Nanobody mutations against a DUF2218 domain-containing protein

The target is a DUF2218 domain-containing protein from Stappiaceae.

Target sequence: MFIVTTTAETASASKYLQQLCKHFAHKVPAEWDSASGKVCFPFGSCRMEASPTSLTIRCEADEEQKIDRMKYVIDDHLERFAWREKLTLEWCGPDSSRQD

Starting nanobody sequence: EVQLVESGGGLVQPGRSLTLSCAASGFTVSSNVMGWYRQAPGKQRELVAAIGRSKINYADSVKGRFTISRDNAKNSIYLQMNSLRPEDTALYYCARFPLNISEDPFVWGQGTQVTVSS

In silico complex, binder last:
Amino acid sequence: MFIVTTTAETASASKYLQQLCKHFAHKVPAEWDSASGKVCFPFGSCRMEASPTSLTIRCEADEEQKIDRMKYVIDDHLERFAWREKLTLEWCGPDSSRQD
Amino acid sequence: EVQLVESGGGLVQPGRSLTLSCAASGFTVSSNVMGWYRQAPGKQRELVAAIGRSKINYADSVKGRFTISRDNAKNSIYLQMNSLRPEDTALYYCARFPLNISEDPFVWGQGTQVTVSS
């Protein structure tokens, strides 16, 4: 199981969380409120937490390239939603020993 | 038919540079997320670098040494590898990421070998 996490500083975390979850809910199972969310992609799952100052996203999948796919799906959509502040995600993830 | 063809690999001494190329056909690189993966003997395939519409990402082990770029006119992506180390020795693959949230697979090239040794 591979896991990656990002925490981005933003005053608009709840707005972006809800935009992401609402957008994905058109095609995949998703549930959310103003502070937390979960999206179940066919290739993995993501959980999101919003605080007044930060957005945290945690993604899980059973193959590294599925994690890479989720990162780029999320980056692409958030970049579009957060265009005014040009929010950039820095992902922290497991190394090549992730399947020990 | 969708195809990715890598070139530019070879044997180099530590500290030297190489540029890898990946020519795409059957789709446009500008409309896709493209990346370089590598696989060393006995290890899992790992992401080296990826380039999307407006964002570029690197593996921590190559940050500051490798640069991914895209030439839309030639429908190609490149990997500039500087300050090469023996641990960079691997078979390097070009890839197209599936961004459709259906279950379409990655598209892979055949790979180009990079060997770093004195």
């Amino acid at each position: 199981m591979f896991i990656v996490t990002t925490t981005a500083e933003t005053a608009s975390a709840s707005k972006y969380l809800q935009q992401l979850c609402k957008h994905f809910a058109h095609k995949v199972p998703a549930e959310w409120d103003s502070a937390s969310g979960k999206v179940c992609f066919p290739f993995g799952s993501c959980r999101m937490e919003a605080s007044p100052t930060s957005l945290t996203i945690r993604c899980e999948a059973d193959e590294e390239q599925k994690i890479d796919r989720m990162k780029y799906v999320i980056d692409d959509h958030l970049e579009r939603f957060a265009w005014r502040e040009k929010l950039t995600l820095e992902w922290c993830g497991p190394d090549s020993s992730r399947q020990d | 038919e969708v195809q990715l063809v890598e070139s530019g690999g070879g044997l180099v001494q530590p500290g030297r540079s190489l540029t890898l190329s990946c020519a795409a056909s059957g789709f446009t690189v500008s409309s896709n997320v493209m990346g370089w993966y590598r696989q060393a003997p006995g290890k899992q395939r790992e992401l080296v670098a990826a380039i999307g519409r407006s964002k570029i990402n690197y593996a921590d082990s190559v940050k500051g040494r490798f640069t991914i770029s895209r030439d839309n006119a030639k429908n190609s992506i490149y990997l500039q590898m500087n300050s090469l180390r023996p641990e960079d020795t691997a078979l390097y693959y070009c890839a197209r990421f599936p961004l459709n949230i259906s279950e379409d697979p990655f598209v892979w090239g055949q790979g180009t070998q990079v060997t770093v040794s004195s």

All structures and binding effects described here are computed predictions, and none comes from a laboratory measurement.

Round 1. What does P98D do in the binder's CDR3, counting residues sequentially along each chain?

Prediction: The effect is negative. Aspartate replaces a rigid ring with a negative charge and frees the backbone. Neither the starting design nor this variant is placed reliably on the target, so no contact explains the difference. The start remains the best design so far.

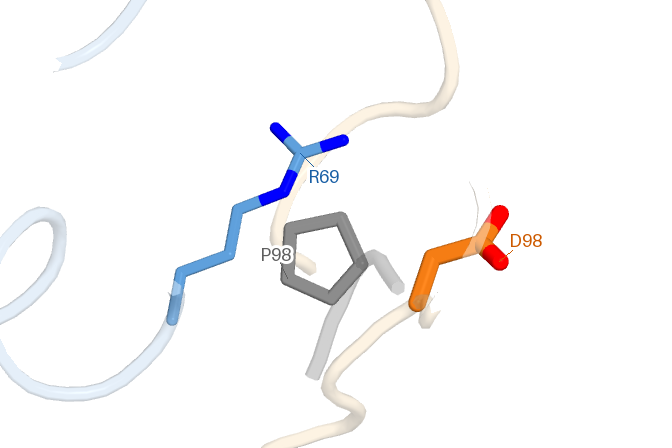
Binder mutation P98D near target R69, with the old side chain gray, the new one orange and target residues blue. The close-ups each come from a single predicted structure, whose polar contacts are dashed; the description keeps to bonds found in a majority of the models.

Round 2. How does the binder respond to N57M in CDR2?

Prediction: It is expected to bind more weakly. Methionine gives up asparagine's hydrogen-bonding amide for a longer, nonpolar chain, but with both placements uncertain, the cause stays open. N57 is kept.

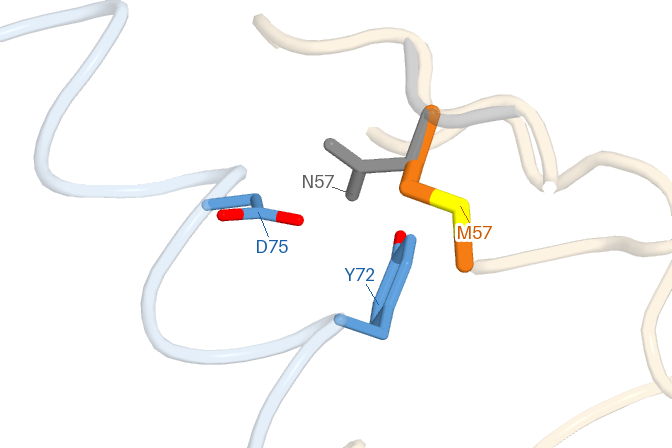
Binder mutation N57M with target Y72 and D75, the old binder superimposed on the new pose.

Round 3. What follows from F106S, which trades an aromatic ring in the binder's CDR3 for a small polar group?

Prediction: The mutation is harmful. It removes considerable hydrophobic surface, though neither model settles clearly enough on the target to show what that surface does. F106 stays.

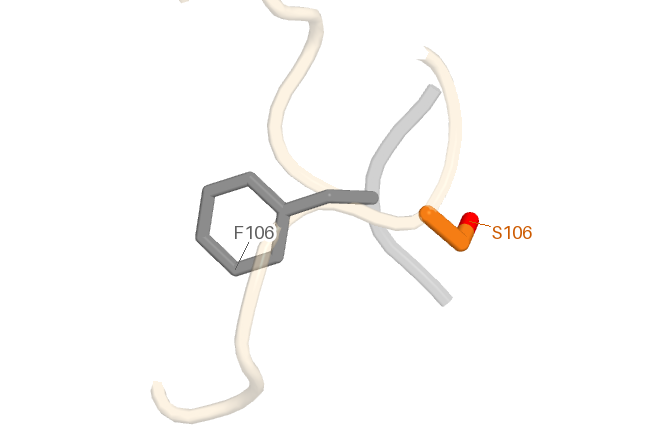
Binder mutation F106S, the old binder superimposed on the new pose, with no target residue near enough to draw.

Round 4. Does adding a negative charge to the binder's CDR3 through S102E matter?

Prediction: The mutation is harmless but brings no gain. How the binder sits is unresolved with either serine or glutamate, and the starting design is retained.

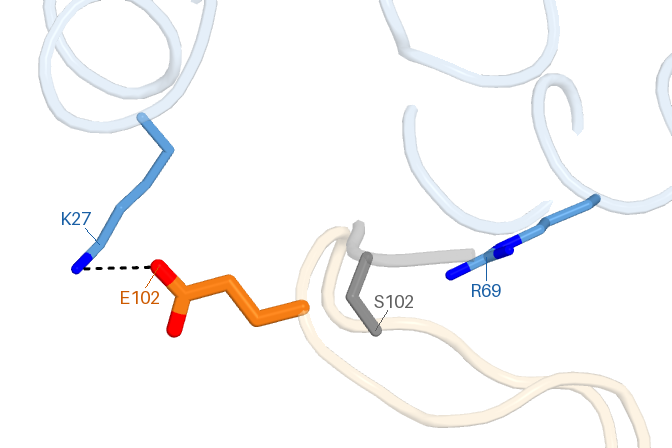
Binder mutation S102E with target K27 and R69.

Round 5. What is the combined effect of P98V + L99I + I101Y in the binder's CDR3?

Prediction: The effect is negative. The loop loses a proline, gains branching next to the backbone at 98 and 99, and acquires an aromatic ring. There are no dependable contacts to compare, and no single mutation can be blamed. All three are dropped.

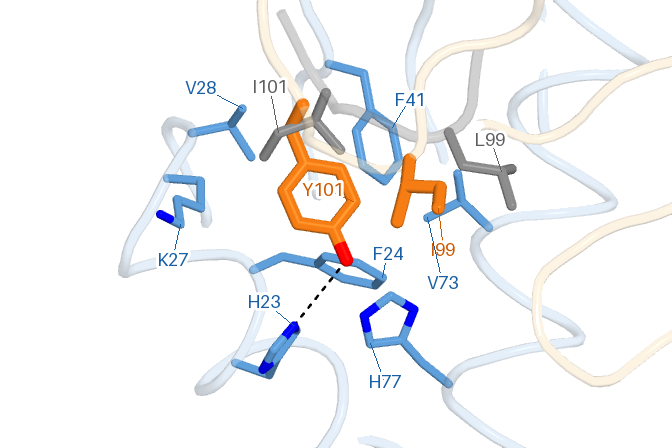
Binder mutations I101Y and L99I with target H23, F24, K27, V28, F41, V73 and H77.

Round 6. What happens when E103S removes a negative charge from the binder's CDR3?

Prediction: The variant is modelled as binding more weakly. Serine is both shorter than glutamate and neutral, and without a trustworthy arrangement of the complex, neither property can be tied to the result. E103 remains.

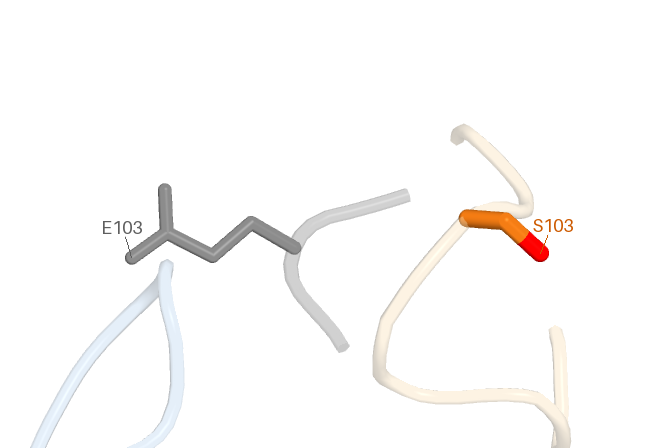
Binder mutation E103S, the old binder overlaid on the new pose, with no target residue within drawing distance.

Round 7. How does a large aromatic side chain fare at the same binder position, as E103W?

Prediction: This mutation is also harmful. Both a small and a large neutral replacement fall short, which may mean that the charge is useful, but the placement is again too uncertain to tell. The start is still the best design so far.

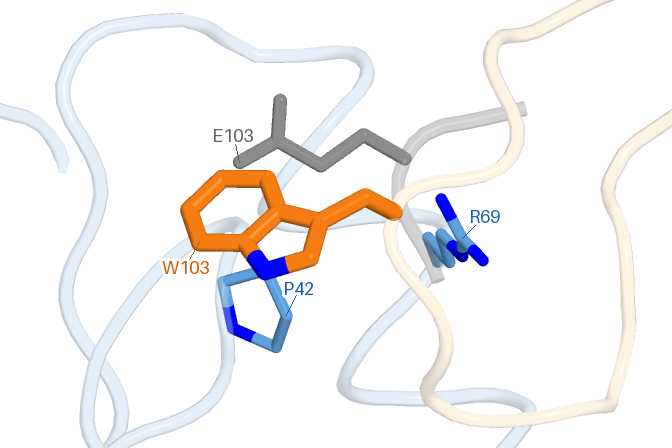
Binder mutation E103W with target P42 and R69.

Round 8. What does F97I do at the beginning of the binder's CDR3?

Prediction: The effect is strongly positive. The binder now takes up a well-defined position, with I97 resting against target R69 and Y72. Isoleucine is still hydrophobic but smaller than phenylalanine, and plausibly fits between the arginine's hydrocarbon stem and the tyrosine ring where a rigid phenyl group would crowd them. That is an inference, since the old contacts are unknown. The F97I variant becomes the best design so far.

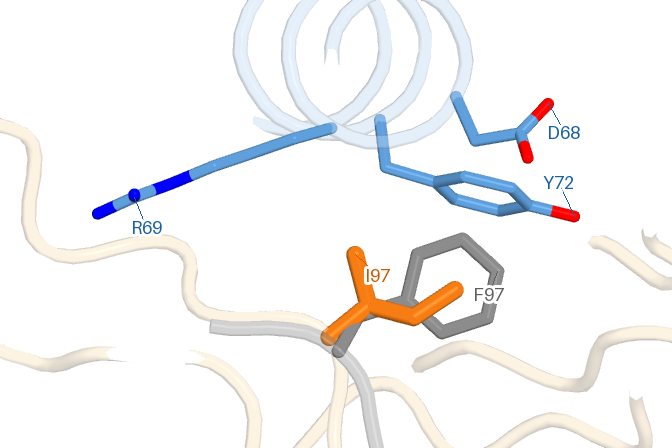
Binder mutation F97I with target D68, R69 and Y72.

Round 9. With I97 in place, what comes of V33F + S54N + K55Y across the binder's CDR1 and CDR2?

Prediction: The combination is very harmful. Beforehand, binder V33 lies against target Y72, and binder S54 hydrogen-bonds to target E79. Binder K55 forms a salt bridge with target D75 and a hydrogen bond to the backbone of target L89. Afterwards, the binder has no reliable placement at all. Crowding at 33 or the lost charge at 55 could contribute, but this round cannot separate the three mutations. None is kept.

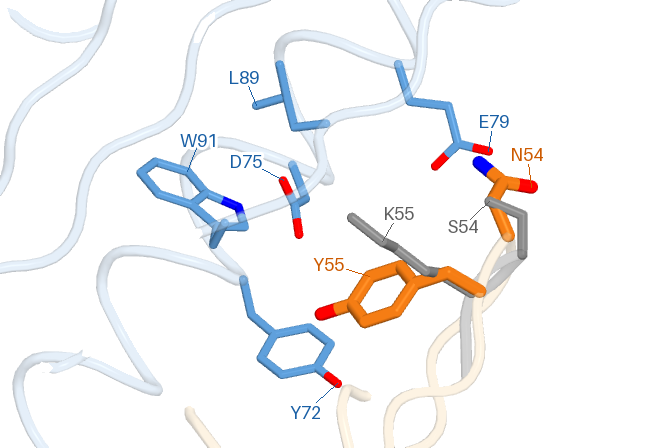
Binder mutations K55Y and S54N, overlaid on the earlier design's pose, with target Y72, D75, E79, L89 and W91.

Round 10. What does K55A alone do in the binder's CDR2?

Prediction: The design is expected to bind more weakly. Alanine has neither the reach nor the charge of lysine, and the links to target D75 and L89 vanish with nothing lasting in their place. Over in CDR3, binder I101 also loses its contact with target V73. The lysine therefore seems to help position this design against an acidic part of the target. K55 stays.

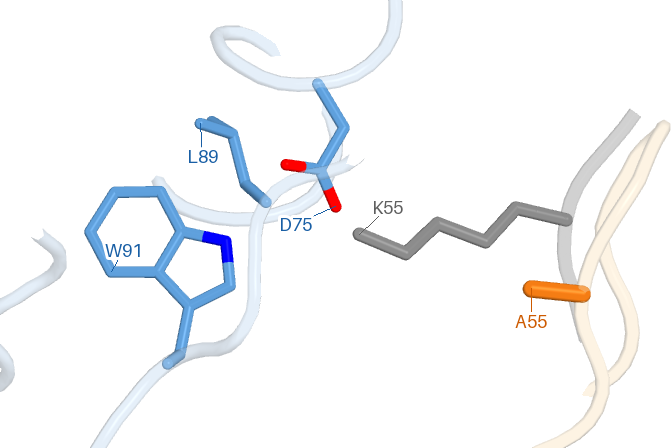
Binder mutation K55A with target D75, L89 and W91.

Round 11. How does V33D in the binder's CDR1 affect the design?

Prediction: The effect is strongly negative. Valine offers a small nonpolar surface to target Y72, whereas with aspartate the complex is no longer well defined. A likely reason is the cost of stripping water from a carboxylate to set it against an aromatic ring. V33 is retained.

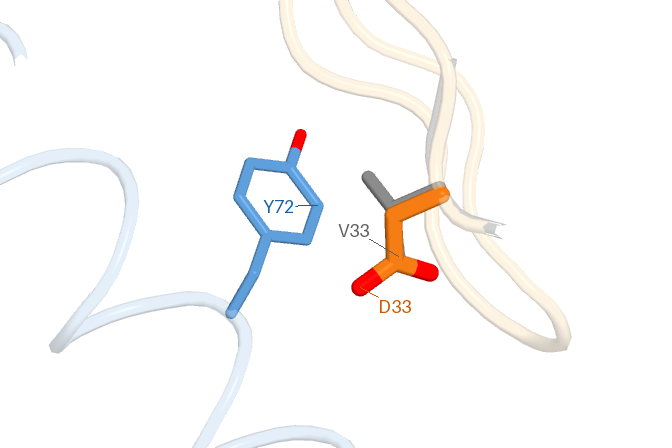
Binder mutation V33D, overlaid on the earlier design's pose, with target Y72.

Round 12. What happens when P98V is made by itself, next to the binder's I97?

Prediction: The variant is computed to bind far more weakly. Binder P98 sits against target R69 and hydrogen-bonds to it through the backbone. Valine is similarly sized and nonpolar, yet the binder loses its settled position. This suggests that proline's constraint on the backbone shapes the loop to receive the arginine. P98 is kept.

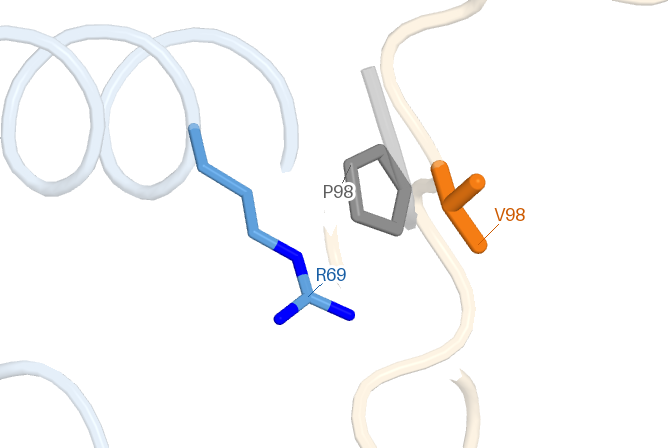
Binder mutation P98V with target R69.

Round 13. How does P98D fare now that the binder carries I97?

Prediction: It is very harmful. Proline's close fit and backbone hydrogen bond with target R69 give way to an uncertain complex. Aspartate could in principle pair with arginine, but a charged and a nonpolar replacement have the same outcome, so loop shape probably matters more here than charge pairing. The best design so far still carries only F97I.

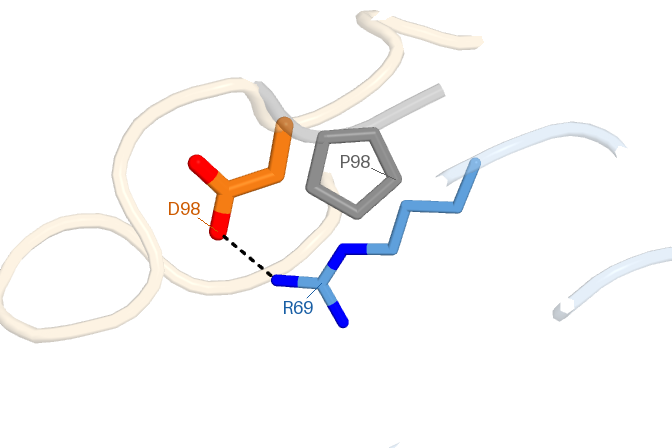
Binder mutation P98D beside target R69.

Round 14. What is the effect of S54Y in the binder's CDR2?

Prediction: The mutation is harmless, leaving the design about level. Serine's hydrogen bond to target E79 is replaced by tyrosine lying against target E79 and R80. The added contact surface may offset the lost bond, and the position evidently has room for a ring. With no gain, the mutation is not carried forward.

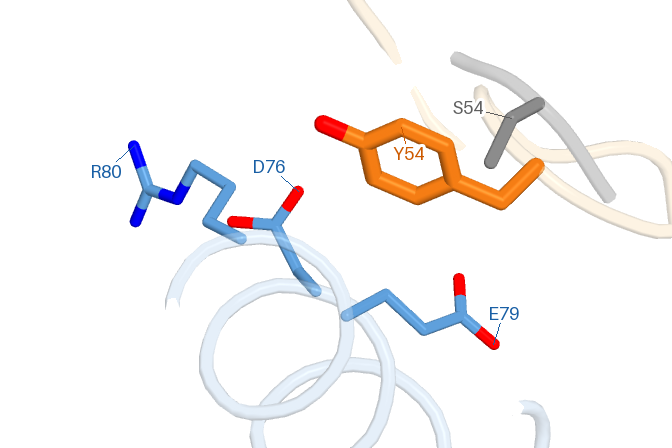
Binder mutation S54Y with target D76, E79 and R80.

Round 15. What results from G52T + S54T + D104R, spanning the binder's CDR2 and CDR3?

Prediction: The design is expected to bind more tightly. Binder T52 reaches target Y72, where glycine made no consistent contact. Binder T54 preserves the hydrogen bond to target E79 and also nestles against that residue, as its extra methyl group might allow. Binder R104 keeps the backbone hydrogen bond to target R69 despite the reversed charge. Meanwhile, binder K55 loses its bond to the backbone of target L89.

Closer packing by the threonines is a plausible explanation, but no mutation is tested alone, so the credit belongs to the group. All three join F97I in the best design so far.

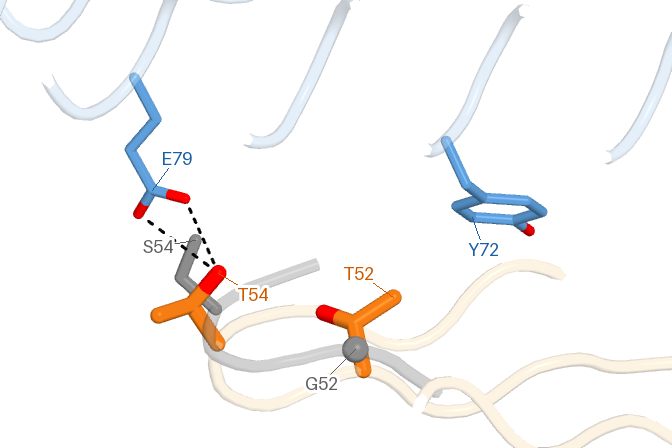
Binder mutations S54T and G52T with target Y72 and E79.

Round 16. What does S102T, adding one methyl group, do in the binder's CDR3?

Prediction: The mutation is helpful. Serine only grazes target P42 and R69, whereas threonine makes a backbone hydrogen bond with target R69. Its branched side chain may favor a suitable loop conformation, which would fit the lack of gain from glutamate here in the starting design. Binder framework residue Y37 loses its packing against target D68, though a hydrogen bond joins the two. S102T is kept.

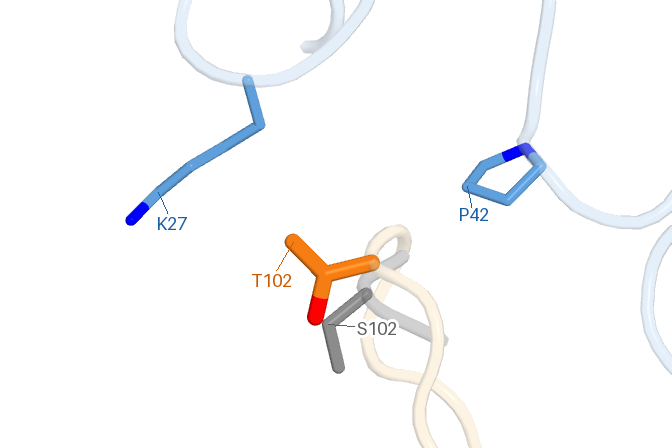
Binder mutation S102T with target K27 and P42.

The best design overall carries G52T + S54T + F97I + S102T + D104R. It is predicted to bind far more tightly than the start, with moderate confidence in the modelled interface.

Final nanobody sequence: EVQLVESGGGLVQPGRSLTLSCAASGFTVSSNVMGWYRQAPGKQRELVAAITRTKINYADSVKGRFTISRDNAKNSIYLQMNSLRPEDTALYYCARIPLNITERPFVWGQGTQVTVSS

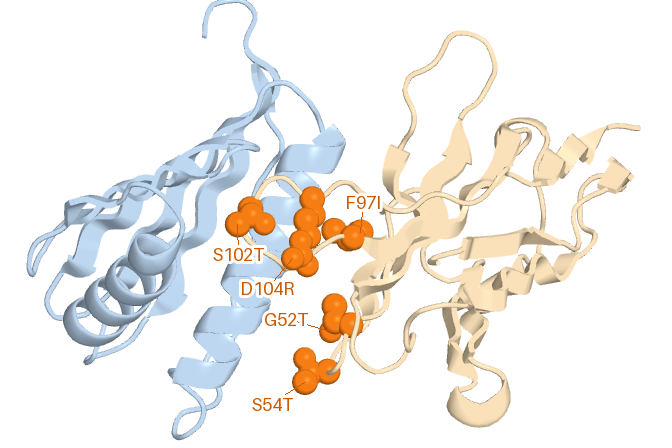
The final complex, with the target pale blue, the binder pale orange and side chains that differ from the start as orange spheres.

The predictions favor a binder that fits closely around target R69 and Y72. Target R69 takes backbone hydrogen bonds from binder P98, N100, T102 and R104, and this loop does best with proline at 98 and threonine at 102. Target Y72 meets compact, largely nonpolar side chains at binder V33, A50, T52, I97 and L99, plus a hydrogen bond from binder N57. Isoleucine at 97 gives the largest gain. Binder I101 adds a hydrophobic contact with target F24, K27, V28 and F41, while binder F106 lies against target Q65 and R69.

The target's acidic patch suits positive and hydrogen-bonding groups in CDR2: binder R53 pairs with target D76 and E79, despite the nearby positive charge of target R80, and binder T54 bonds to target E79. Lysine is favored over alanine at binder position 55, although its earlier salt bridge is not among the final contacts.

The predictions argue against replacing binder P98 with valine or aspartate, restoring phenylalanine at 97, or putting aspartate at 33. On the less certain evidence of the starting design, they also disfavor N57M, E103S, E103W and F106S.